The target was a GCN5-related N-acetyltransferase from Deinococcus: MQFLSRGGPAHNTPEAWATYVEALNATPNRVNWAVLRGGVAVGRISFSEVRPADRWAEIGTMLLPAAQGAGVNPEAKWLLMTRAFEELGAGRVHFKVDARNARSLRAVEKIGAVREGTLRGYQVRPDGYARDSVMFSVLRAEWPDVRARLLARLNPA

The starting design was a minibinder of 63 residues: MKYLPIIVDLSEIEGKSPKEIVEILSKKVLEGSKLSPEERKVVEKLIKKEEMVFLVRVKKRKN

The site combined an exposed strand edge with neighboring helices. Binder F54 and V56 paired through their backbones with target L36 and A34, while binder L55 reached into a hydrophobic patch around target W33 and L79. The binder's first helix lay against the target's G38–G39 loop, and its second ran past target W78, R147 and L151. All structures and binding effects described here were computed, not measured. Each mutant was compared with the parent, the best design up to that point.

K2R altered a lysine near the binder's N-terminus that formed a salt bridge with target E86 and rested against E87. Our calculations indicated that the change was neutral toward complex formation, and the parent was retained. Arginine preserved the bridge but lay near the like charge of target R147, which lost its own bridge to binder E38. Either basic residue appeared able to serve E86.

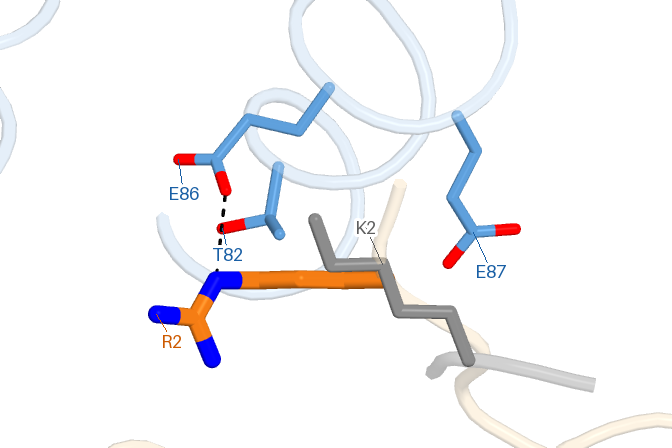
K2R beside target T82, E86 and E87, with the old side chain gray, the new one orange and the target's residues blue. Throughout, dashed lines are the polar contacts of just the one model drawn; the text goes by what most predictions agree on, which may be fewer bonds.

E51W replaced a binder loop glutamate that lay against target R37. In terms of predicted binding, this was a large step backward from the parent. The tryptophan could not be placed with confidence. Removing an acid beside an arginine, or forcing a large ring into the loop, may have been responsible.

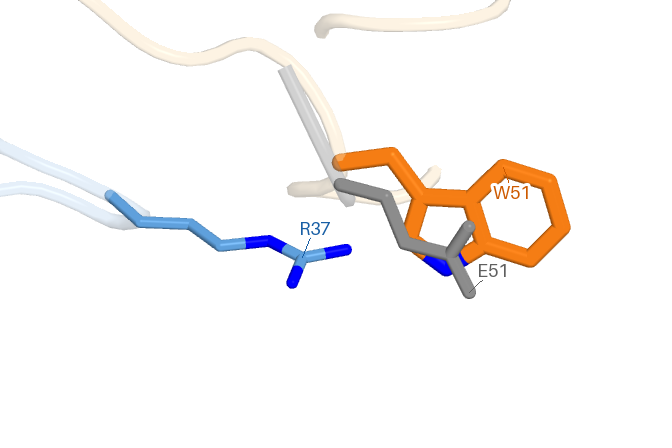
E51W with target R37.

L4Q+M52L+V56I changed three binder positions. L4 packed against target L79, M52 only grazed target L36, R37, G38 and E75, and V56 paired with target A34 while touching L36. Together the changes were predicted to help binding, and this mutant became the parent. Q4 and I56 kept their predecessors' contacts, and L52 remained peripheral. Elsewhere, binder Y3, I13 and V58 gained contacts with target W78, P14 and E22, respectively, while packing on target A76 and L80 was lost. The binder may have settled differently on the site, but no single change could be credited.

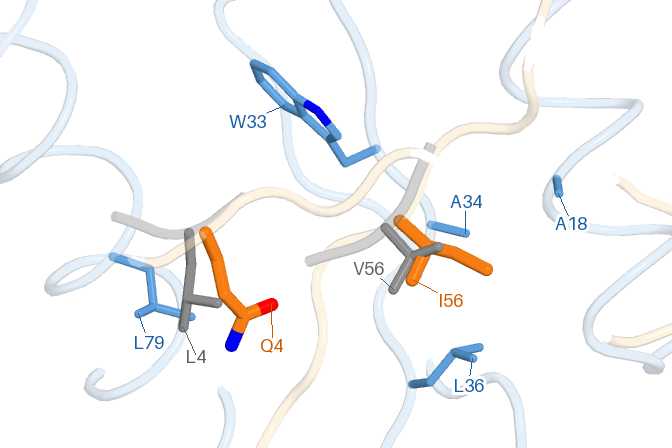
V56I and L4Q among target A18, W33, A34, L36 and L79.

L52F enlarged the newly installed leucine, which made only glancing contact with target L36, R37 and E75. Modelling suggested unchanged binding, so leucine stayed. The ring reached target L79, but binder Q4 lost that same partner and binder Y3 lost target W78. The new packing seemed to substitute for existing contacts without adding to them.

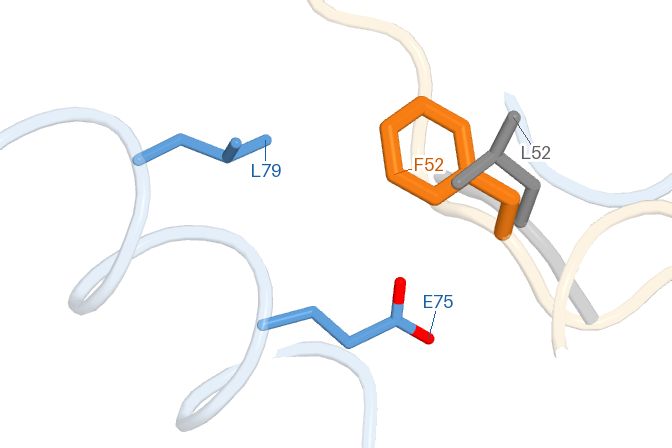
L52F near target E75 and L79.

V22F changed a valine in the binder's first helix that rested on target G38. Our calculations indicated that it favored complex formation, and it was carried forward. Phenylalanine still lay on G38, while binder F54 gained packing on target L36 and binder L55 regained target A76 and L80. Glycine leaves its backbone exposed, and a flat ring plausibly covered that surface better than valine, perhaps also improving the seating of the binder's strand.

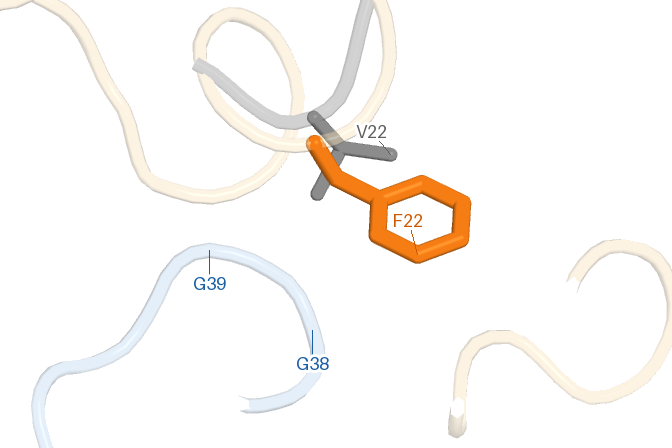
V22F at target G38 and G39.

L10F+I13R+E50K altered binder loop residues: L10 touched target E15, I13 touched target P14 and E15, and E50 was barely within reach of target G38. The combination was a major setback for predicted binding and was discarded. F10 touched both E15 and A18, R13 found no stable partner, and K50 stayed marginal. Packing on target L79, L151 and E22 was also lost. Giving up the isoleucine's nonpolar contact was one possible cause, though the three effects could not be separated.

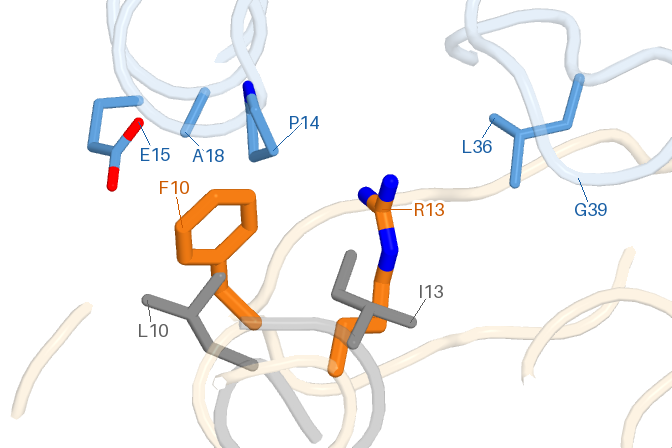
L10F and I13R near target P14, E15, A18, L36 and G39.

In Q4I+E14D+F22A, the original binder residues had packed on target L79, brushed target E15 and covered target G38, respectively. These changes were predicted to hurt binding and were not kept. Neither I4 nor D14 held a steady contact, although A22 still touched G38. A smaller covering over the glycine would fit the earlier advantage of phenylalanine, but the other changes may have contributed.

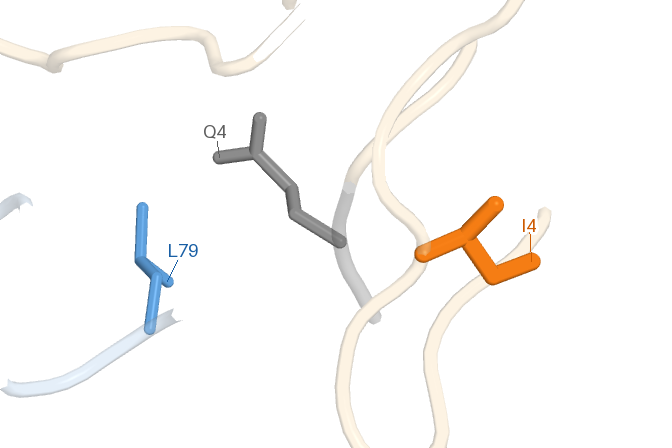
Q4I with target L79.

I7D put a charge into the binder's first strand, where isoleucine had no lasting contact with the target. The calculations suggested essentially unchanged binding, and the parent stood. Aspartate also made no steady contact. Binder R57 lost its salt bridge with target E22 and approached the like charge of target R83, so that bridge appeared dispensable in this setting.

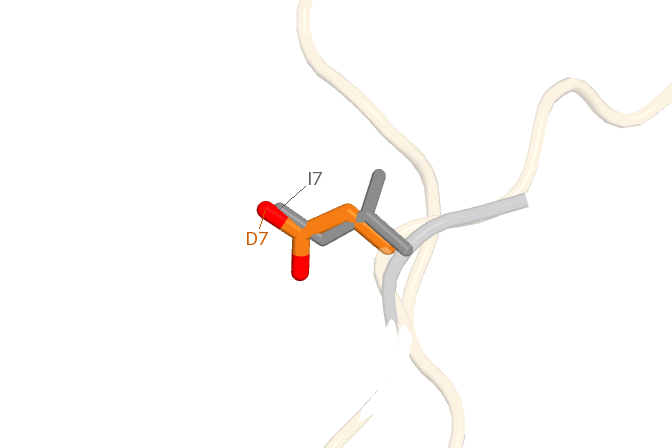
I7D, with no target residue close enough to be drawn.

I6V shortened the adjacent binder residue, which likewise lacked a steady target contact. Our calculations indicated that it disfavored complex formation, and isoleucine was retained. Valine made no stable contact either, while binder I56 and V58 gained interactions with target A34 and E22. The contacts did not explain the loss, which may have arisen from packing within the binder.

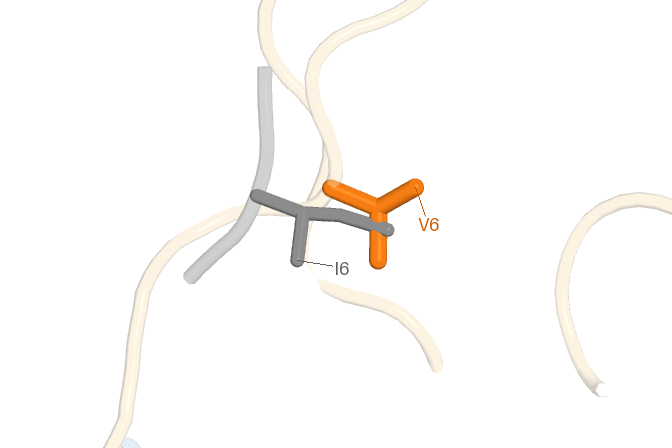
I6V, with no target residue near enough to be shown.

L55F changed the binder strand residue that nestled among target W33, V35, I45, A76, L79 and L80. In terms of predicted binding, the mutant fell far behind the parent and was set aside. Phenylalanine retained most of these neighbors but exchanged L80 for E75, and binder V42 lost target L151. The pocket probably suited a branched aliphatic side chain better than a larger, rigid ring.

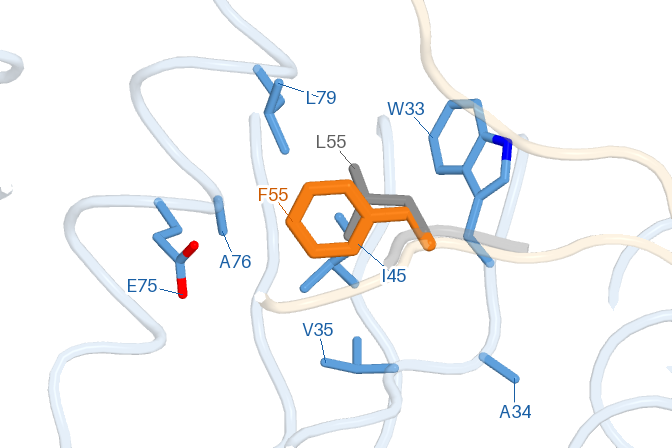
L55F among target W33, A34, V35, I45, E75, A76 and L79.

E50N removed the charge from a binder loop residue that scarcely touched target G38. The change was predicted to be neutral for binding and was not adopted. Asparagine remained just as peripheral, and binder P5 gained a contact with target L80. The charge at position 50 seemed to contribute little.

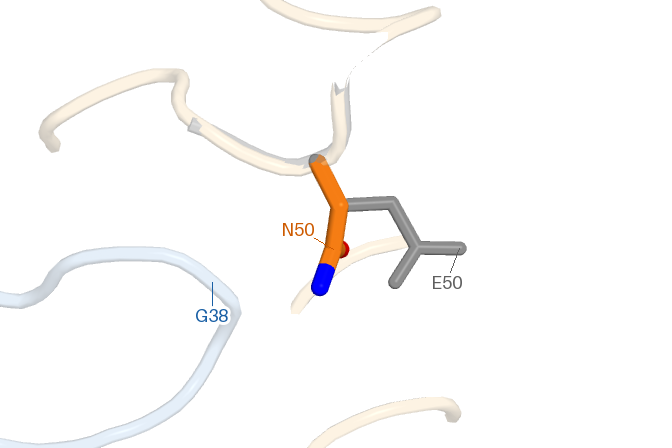
E50N near target G38.

P5A+E38K+E39D altered a binder proline that packed on target W33 and R83, together with two glutamates in the binder's second helix. Both formed salt bridges with target R147, with E38 also touching target L151 and E39 target W78. Modelling suggested poorer binding, and the parent was kept. A5 retained only W33, K38 had no steady partner, and D39 preserved the bridge and the W78 contact but no longer packed on R147. Reversing a charge near the arginine and shortening two side chains were all plausible costs.

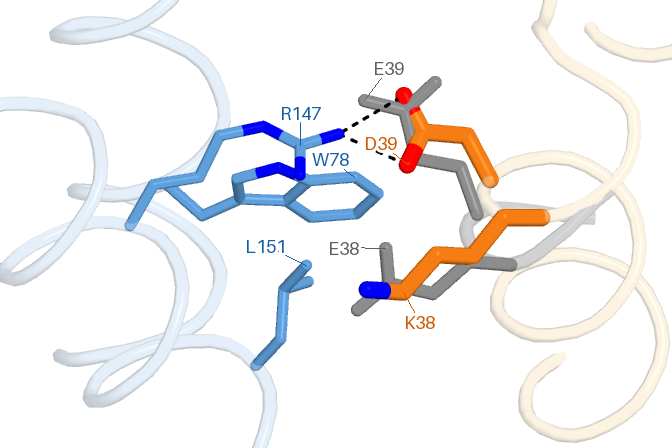
E39D and E38K near target W78, R147 and L151.

L10H replaced the binder loop leucine that lay against target E15. Our calculations indicated that it favored complex formation, and the mutant became the parent. Histidine itself made no steady target contact. However, backbone hydrogen bonds appeared between binder G15 and target E15 and between binder P5 and target R83, and P5 replaced binder L55 in touching target L80. The benefit was probably indirect, with a more polar residue allowing the loop to settle differently beside the glutamate.

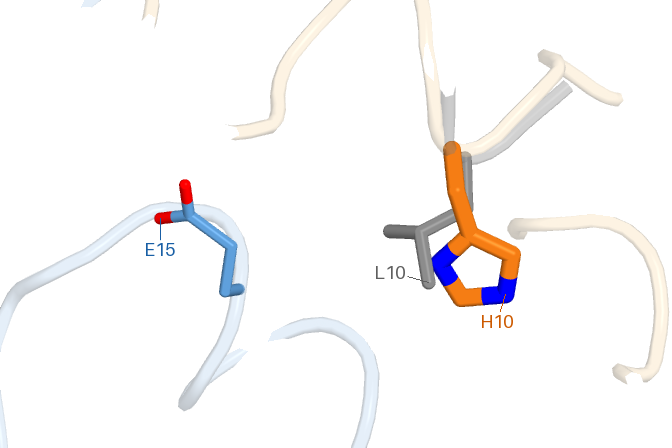
L10H near target E15.

V53L lengthened a binder strand residue that packed on target R37, V72 and E75 and made a backbone hydrogen bond to E75. For predicted binding this was a step backward, so valine stayed. Leucine kept those contacts and added target V35 and A76, but the recently gained hydrogen bonds of binder P5 and G15 disappeared. The extra bulk may have shifted the binder, and valine's greater preference for strands may also have mattered.

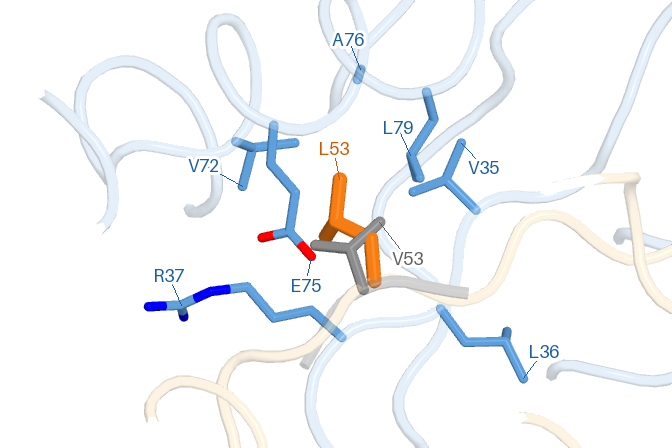
V53L among target V35, L36, R37, V72, E75, A76 and L79.

E50D shortened the binder glutamate at the fringe of target G38. The change was computed to be neutral for binding, leaving the parent in place. Aspartate made the same faint contact, and nothing shifted elsewhere. As with asparagine, the position appeared tolerant of a smaller polar residue.

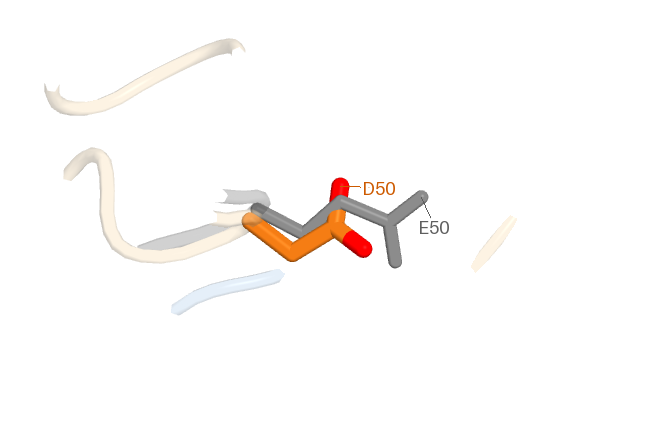
E50D, with no target residue close enough to be drawn.

K2R was then examined in the current parent, where the lysine bridged to target E86, touched T82, made a backbone hydrogen bond to E87 and lay near R147. The calculations suggested no appreciable difference in binding, and lysine was retained. Arginine kept the bridge and the T82 contact, and packed on E87 in place of the hydrogen bond. The shared positive charge probably mattered more than the group carrying it.

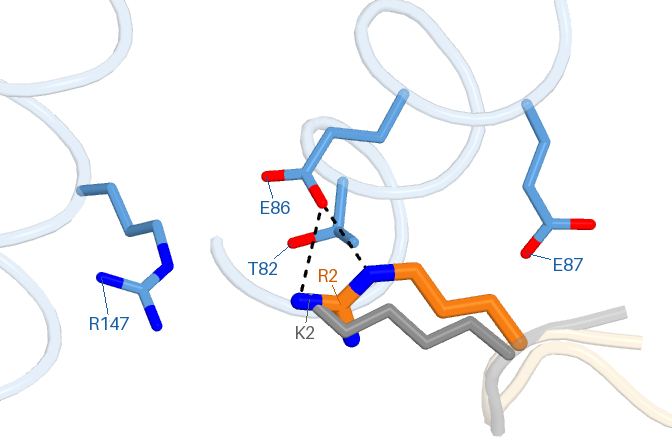
K2R with target T82, E86, E87 and R147.

F22K+K45S+I56V changed the binder's ring over target G38, a lysine hydrogen-bonded to target N155, and the isoleucine that paired with target A34 and touched L36. Our calculations indicated that the combination strongly disfavored complex formation, and it was rejected. Each replacement kept those contacts, but binder P5 lost target L80 and R83, and binder I13 lost target P14. Poorer nonpolar coverage at positions 22 and 56 was a plausible cause, although no change was isolated.

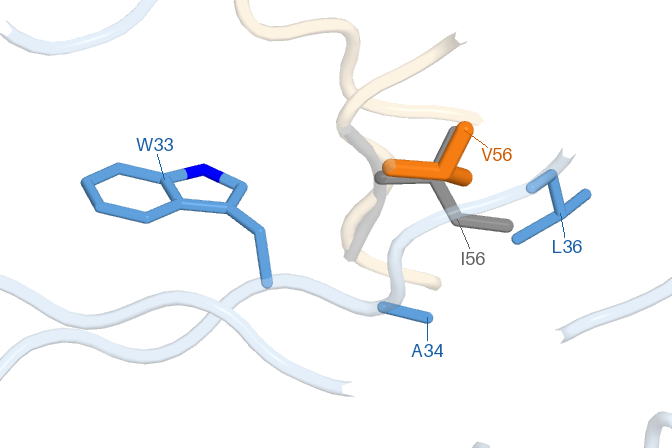
I56V beside target W33, A34 and L36.

The best design overall carried L4Q+L10H+V22F+M52L+V56I. It had a confidently modelled interface and was predicted to bind far better than the starting design.

Its sequence was: MKYQPIIVDHSEIEGKSPKEIFEILSKKVLEGSKLSPEERKVVEKLIKKEELVFLIRVKKRKN

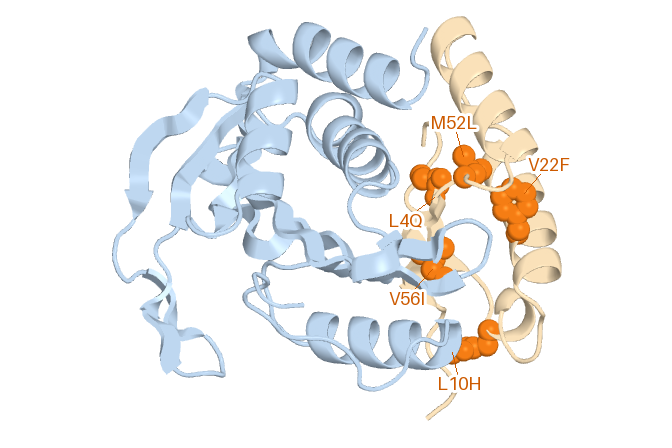
The final complex, with the target pale blue, the binder pale orange and the side chains that differ from the start as orange spheres.

The predictions favored an interface built on binder residues 53–56, paired with the target's strand edge at A34 and L36. Valine was preferred at 53 and leucine at 55, where larger side chains fared worse despite ample contacts. Isoleucine at 56 and glutamine at 4 belonged to the best design, though neither was tested alone. An aromatic ring at binder position 22 suited target G38, and histidine was preferred to leucine at 10, apparently for its effect on the surrounding loop.

Around this core, the predictions were consistent with a basic residue at binder position 2 for target E86, glutamate at 51 for target R37, and glutamate at 39, and perhaps 38, for target R147. Binder P5 and I13 supplied nonpolar contacts with target W33 and P14, and mutants that included their replacement fared worse. Positions 7, 50 and 52 tolerated the single changes made there without gain. The clearest things to avoid for predicted binding were bulky rings at 51 and 55, a longer side chain at 53, and trimming binder I6, which mattered even without a steady contact with the target.